Scientist: How does the starting antibody Fv sit on its target, ribonuclease P from Lactobacillales?

Target: MFSQINHYLLYQGLKYVKPEKSGTEADAMRAFKAQGQAARAEMRNLSKALSQDLPGFKMDRVSNWANQAQIGRPHFWTYFHAIDDNYDEVGFAIRLYGQQDDFGISVEVSFIERKKSDETLAKQAKVLDVPITEPLYYWVQENGESHREEGTESNRQKLLEELADGNIRKVLVKKDIPMTETMTIQELVPKLLEAFRDLFPYYEATKK

Starting design: VH: QITLKESGPTLVKPTQTLTLTCTFSGFDLSESYDIVSWIRQPPGKALEWLASINFDGRKIYNPSLKSRLTVTKDTSKNQVVLTMTNMDPVDTATYYCARGVALFIEYWGQGTLVTVSS VL: DIQMTQSPSSLSTSVGDRVTITCRASQDLSYYLAWYQQKPGKAPKLLIYDAKKLMSGVASRFSGSGSGTDFTFTISSLQPEDVATYFCQQASRRLLTFGQGTKLEIK

Here is the predicted structure of the unmutated complex.
């Protein structure tokens, strides 16, 4: 069911050059684009199916298969915001992670980076006001680099101190849901919805 | 125009190490986003994939031959090098270097016949 | 490893005839299959990628079809210059594997 996503993960970091500008590489570039679009279509179908079970939320566009530098993205994502929210508000996202034959979807409480304000960041940080246990984890930006912190009370207290000291400003809460190429949307959506439910207290904290 | 040319010995004795070099013309390996593969074909037999090296330096080897193979890329010389240890007469084959942007292969070298005998 | 089984192993037919070669994979490839032509003493030439897409400059008499585990290569009207060995290749996984080939001759 997700064979196109699984195949596309082979091309992590591959540069796309438009066929008309790639000379003898034109057929290869057509194939790469088609494979990226097919993988994106699978992500879009998953996102649409998930959206049907999130009636209070609006689905944003699935990310493009290549970034502005024309580098193929191994990581597709889709944001979901409350129906009445502006797109600079905190919401949910689903995000592809991993490599061929070892991949999945992470569900996160996060925001659209290009649309954030200082208020967005302040609201997002309130995810640290909620107790946490594994398998939930934090995704933290420190000194311009992002890294994983396990969802433990010890790490939550450490991150609260780092936030108060001004050492970090961006903290996401995430849960990873492994998948396979043969798994169906009907099998995967319930697992993603469980992850949304597990993350909902963190999302609610950002709205207060 | 992109071309690939294999170079190296055409006769190797059993137990010796084979070193083959693939030299690329018409593009720059340091700026390309490709997968370079080594593939051999024993006389009258099917093609057998040996190894690949990705644009980012990641290497993949045929599991049945992995202990005998090393592939490296030297972008300063625009070359990819295959080393195969402990050669045996059953390794007699035409050896190709090959290039593709995906797992299908658009460009092949002309091939070099390597004969393994005493 | 994905095994590729190609049929027939050899074929002798007349100019103008339709040629059909089949390839079966040991597991689902989706569309990630390529077909190559190899003339005696030469390197393989890619004809078809993603099961049915022709490479630029390849004659329209060549075609491919199928998905999953069963794939077909067709020459609609055999020409003298088509004498060669034809190979399928799975392009679904990094451990590349090839069919054993079909030697095509003209009667």

Colleague: All the structures and outcomes here are computed predictions, not laboratory measurements. With each chain numbered sequentially, VH covers target Leu10, Tyr11 and Leu14 and reaches the stretch from Thr24 to Ala31. VL meets target Gln4, His7, Asp27 and Gln35, along with the acidic loop residues Asp101 and Glu181.

Scientist: Does the first trial, VL arginine 93 to methionine, leave binding increased, decreased or unchanged?

Colleague: Decreased, in the prediction. This CDR-L3 arginine forms salt bridges with target Asp101 and Glu181. The variant cannot be placed reliably, but losing the positive charge is a plausible cause.

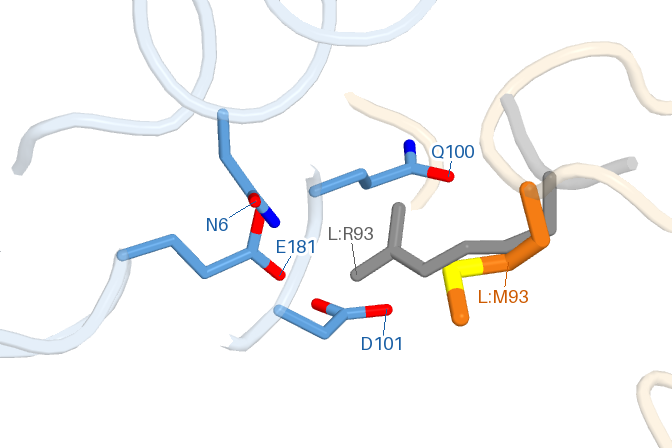
VL arginine 93 to methionine, overlaid on the earlier pose, with the old side chain gray, the new one orange, and target Asn6, Gln100, Asp101 and Glu181 blue. Dashes in these pictures mark polar contacts in a single prediction; the text goes by what most predictions agree on, which may be fewer bonds.

Scientist: How would you characterise VH arginine 99 to isoleucine with VL tyrosine 32 to serine?

Colleague: Unfavourable: predicted binding suffers. The CDR-H3 arginine pairs with target Glu25, while the CDR-L1 tyrosine lies against target Gln4, His7 and Gln35. The new pose is uncertain, and either the missing charge or the missing ring could matter.

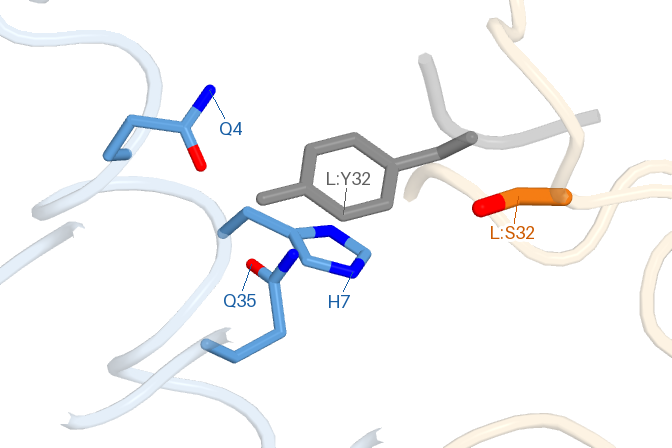
VL tyrosine 32 to serine, beside target Gln4, His7 and Gln35.

Scientist: What happens to binding with VH arginine 99 to tyrosine and VL serine 30 to tyrosine?

Colleague: It is expected to go down. Tyrosine cannot keep the salt bridge to target Glu25, and a bulky ring may not fit where VL Ser30 hydrogen-bonds to target Gln4. No dependable pose settles the matter.

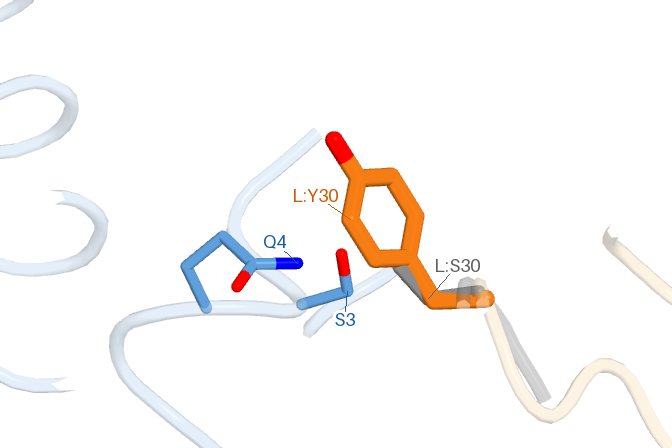
VL serine 30 to tyrosine, near target Ser3 and Gln4.

Scientist: Does VH glutamate 106 to aspartate, with VL tyrosine 32 to proline, make a poorer binder?

Colleague: Yes, a poorer one as modelled. The glutamate only grazes target Thr24, Glu25 and Ala28. Proline removes the tyrosine's ring and its hydrogen bond to target Gln4, and might distort CDR-L1, but the new contacts are unresolved and neither edit is isolated.

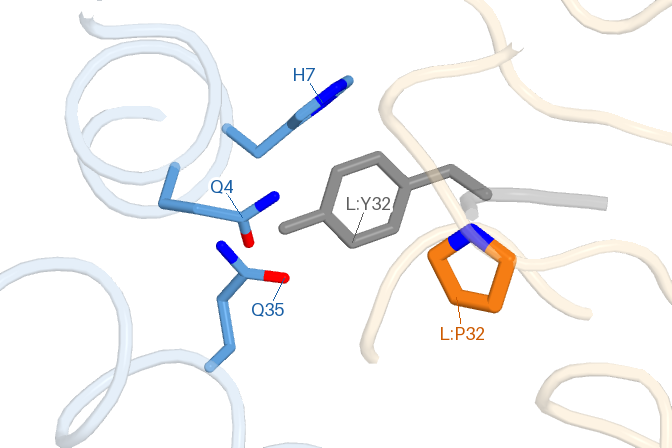
VL tyrosine 32 to proline, with target Gln4, His7 and Gln35.

Scientist: Are VH arginine 99 to tyrosine and VL arginine 94 to phenylalanine tolerated together?

Colleague: No, predicted affinity drops. Target Glu25 again loses its charged partner, and the VL side chain resting on target Leu10 changes shape. Whether phenylalanine suits that leucine is unclear, since the variant has no trustworthy placement.

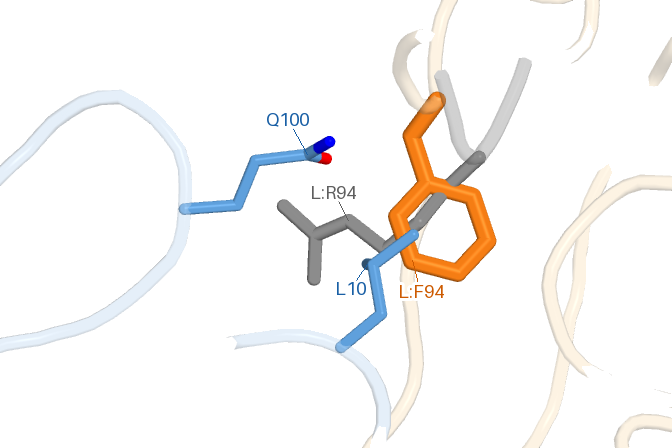
VL arginine 94 to phenylalanine, near target Leu10 and Gln100.

Scientist: How would you classify binding after VH phenylalanine 55 to alanine?

Colleague: Decreased, by prediction. This CDR-H2 ring covers target Gly13 and Leu14. The new arrangement is uncertain, but a methyl group probably cannot bury that nonpolar patch as well.

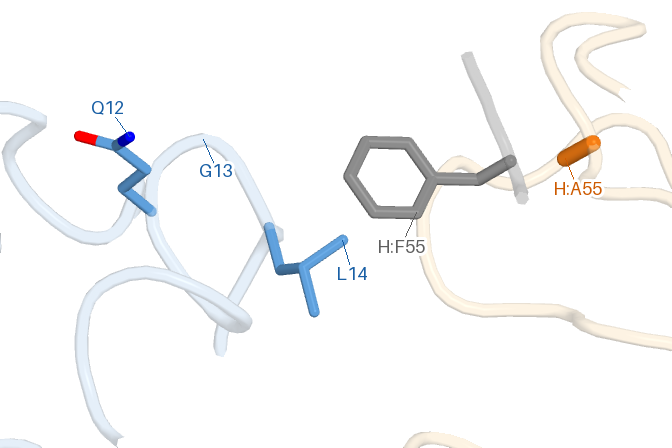
VH phenylalanine 55 to alanine, beside target Gln12, Gly13 and Leu14.

Scientist: Still from the starting design, what is the effect of VH leucine 103 to threonine?

Colleague: Favourable: modelled binding improves, and this becomes the working design. Leucine rests against target Leu10, which threonine hardly reaches. Elsewhere, VH Val101 gains contact with target Tyr11 and VL Tyr32 hydrogen-bonds to target Gln35, while VL Ser30 loses its bond to target Gln4. The smaller, polar residue may let neighbouring loops settle better.

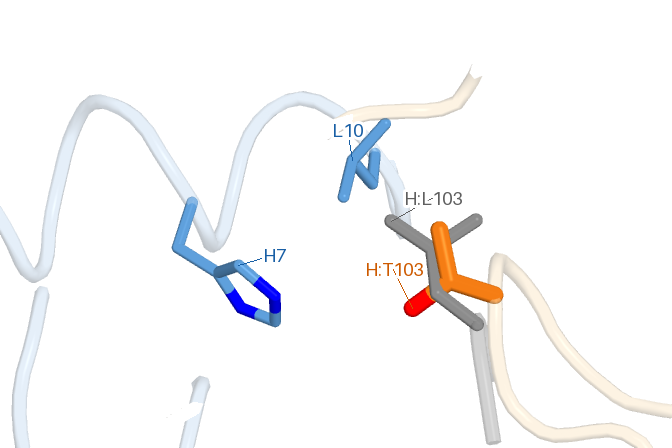
VH leucine 103 to threonine, with target His7 and Leu10.

Scientist: Where does binding go with VH alanine 102 to valine and VL tyrosine 32 to phenylalanine?

Colleague: It is predicted to go up, and both edits carry forward. Valine keeps alanine's contact with target Tyr11 and adds Leu10, although VH Val101 leaves that tyrosine. Phenylalanine stays against target His7 and Gln35 but gives up the hydrogen bonds to Gln4 and Gln35. The hydroxyl seems dispensable, though either edit could supply the gain.

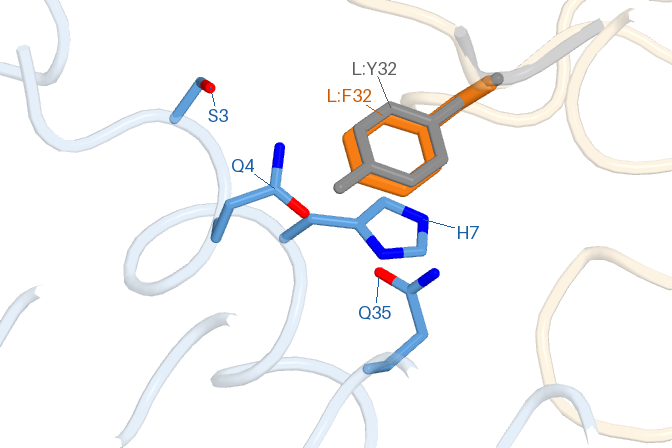
VL tyrosine 32 to phenylalanine, among target Ser3, Gln4, His7 and Gln35.

Scientist: Is a variant with VL phenylalanine 32 to serine and VL alanine 91 to leucine a poorer binder than the working design?

Colleague: Yes, far poorer in the prediction. Serine removes the ring lying on target His7 and Gln35. VL Ala91 bonds to that histidine through its backbone, and leucine might crowd it. Without a reliable pose, both explanations remain inferences.

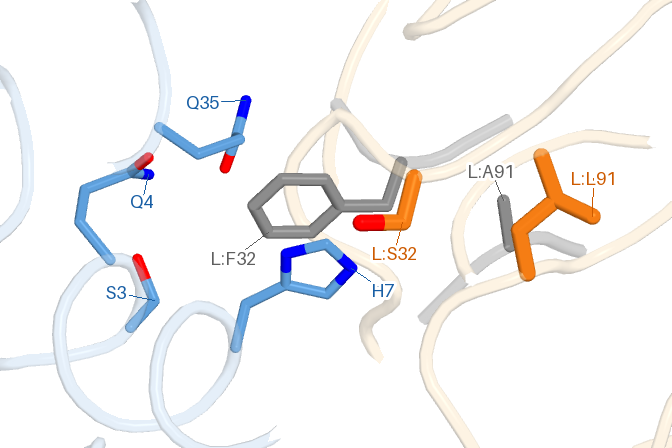
VL phenylalanine 32 to serine and alanine 91 to leucine, overlaid on the earlier pose by target Ser3, Gln4, His7 and Gln35.

Scientist: Does the design tolerate VH asparagine 54 to tryptophan with VL tyrosine 31 to glutamine?

Colleague: Yes, and computed affinity even improves, so both join the working design. Asparagine has no consistent target contact, whereas tryptophan reaches target Leu10 and Tyr11, plausibly burying more nonpolar surface. Glutamine retains the hydrogen bond to target Gln4 but drops the one to Gln35. VL Phe32 now meets target Gln4, and the backbone bond to target His7 passes from VL Ala91 to Ser92. Neither edit can take sole credit.

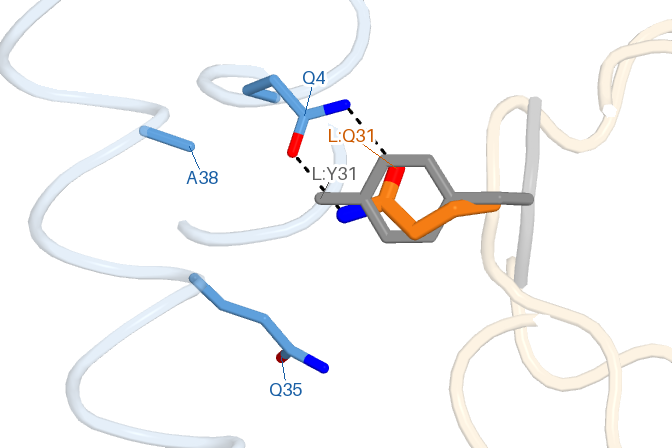
VL tyrosine 31 to glutamine, near target Gln4, Gln35 and Ala38.

Scientist: Is binding increased, decreased or unchanged by VH threonine 103 to serine with VL arginine 93 to tyrosine?

Colleague: Greatly decreased, as modelled. In the working design, the threonine now nestles against target Tyr11 and hydrogen-bonds to it; serine merely brushes target Ala31 and Gln35. The new VL tyrosine touches target Ser3, abandoning the salt bridges to Asp101 and Glu181. VH Glu106 also approaches target Asp27, which may add repulsion.

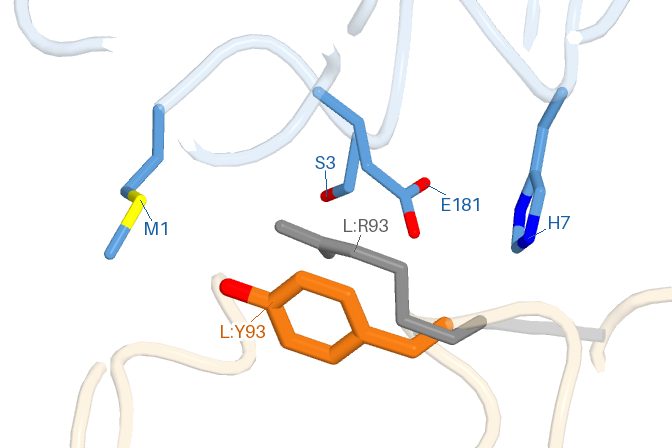
VL arginine 93 to tyrosine, with the earlier binder overlaid on the new pose by target Met1, Ser3, His7 and Glu181.

Scientist: How would you describe the effect of VL arginine 94 to asparagine?

Colleague: Unfavourable: binding is expected to suffer. Both residues only skim target Leu10 and Gln100, so the contacts do not explain the loss.

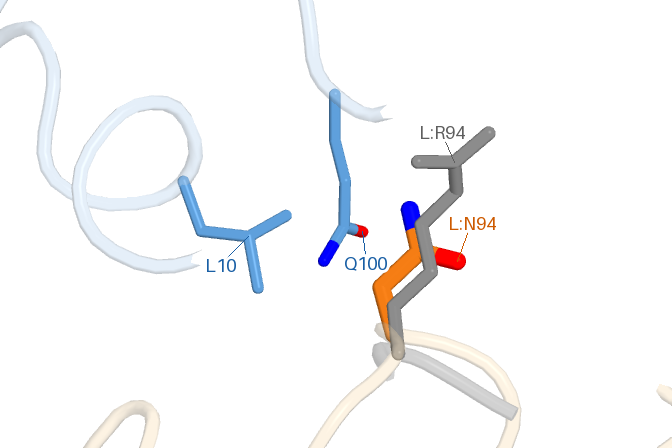
VL arginine 94 to asparagine, beside target Leu10 and Gln100.

Scientist: What happens with VH tyrosine 33 to leucine and VL arginine 93 to histidine?

Colleague: Predicted binding falls sharply. In CDR-H1, leucine keeps tyrosine's contact with target Leu14 but loses Lys15. Histidine still touches target Gln100 and hydrogen-bonds to Asp101, but the salt bridges disappear. Being shorter and mostly neutral, it probably suits this acidic site less well, though both edits may contribute.

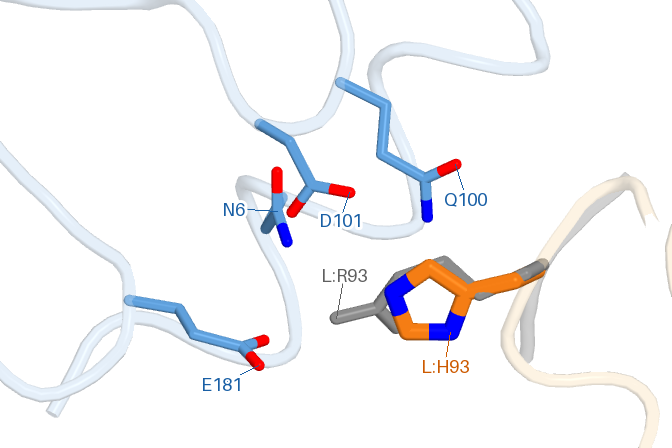
VL arginine 93 to histidine, with target Asn6, Gln100, Asp101 and Glu181.

Scientist: Do VH tryptophan 54 to methionine and VH threonine 103 to phenylalanine give a poorer binder?

Colleague: Yes, a much poorer one by prediction. Methionine scarcely reaches target Leu10, where tryptophan covers both it and Tyr11. Phenylalanine leans on target Leu10 but lacks threonine's hydrogen bonds to Tyr11. Both positions thus let go of that tyrosine, which may explain the drop.

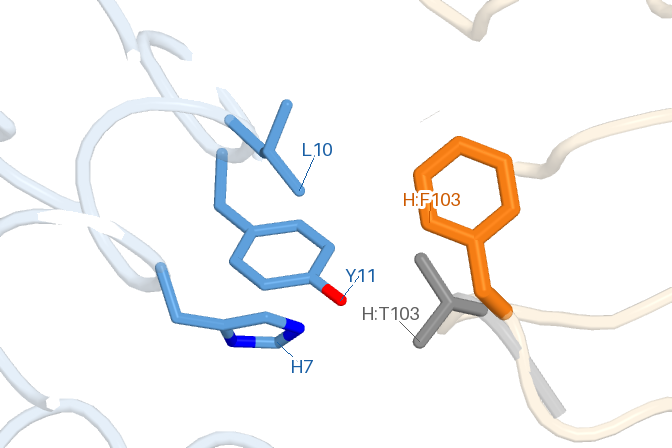
VH threonine 103 to phenylalanine, near target His7, Leu10 and Tyr11.

Scientist: Which design is best overall?

Colleague: The one carrying VH Trp54, Val102 and Thr103 with VL Gln31 and Phe32. It is predicted to bind far better than the start, with a confidently modelled interface.

Its sequence: VH: QITLKESGPTLVKPTQTLTLTCTFSGFDLSESYDIVSWIRQPPGKALEWLASIWFDGRKIYNPSLKSRLTVTKDTSKNQVVLTMTNMDPVDTATYYCARGVVTFIEYWGQGTLVTVSS VL: DIQMTQSPSSLSTSVGDRVTITCRASQDLSQFLAWYQQKPGKAPKLLIYDAKKLMSGVASRFSGSGSGTDFTFTISSLQPEDVATYFCQQASRRLLTFGQGTKLEIK

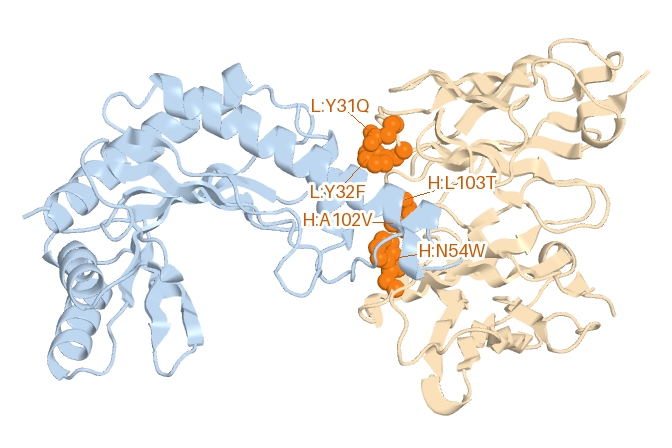
The whole final complex, with the target pale blue, the binder pale orange and side chains that differ from the start as orange spheres.

Scientist: What does this target want from a binder?

Colleague: The predictions favour covering target Leu10, Tyr11 and Leu14 with aromatic residues at VH 33, 54 and 55 and valines at VH 101 and 102, alongside a small, hydrogen-bonding threonine at VH 103. They favour a ring at VL 32 against target His7 and Gln35, with polar neighbours facing Gln4. The acidic sites appear to want arginine: VL 93 for target Asp101 and Glu181, and VH 99 for target Glu25.

They argue against removing those charges, shrinking those rings, putting a large hydrophobic residue at VH 103 or replacing VL Arg94. The evidence is most direct at VH 55 and 103 and VL 93 and 94, where edits stand alone; the rest relies on paired edits and modelled contacts.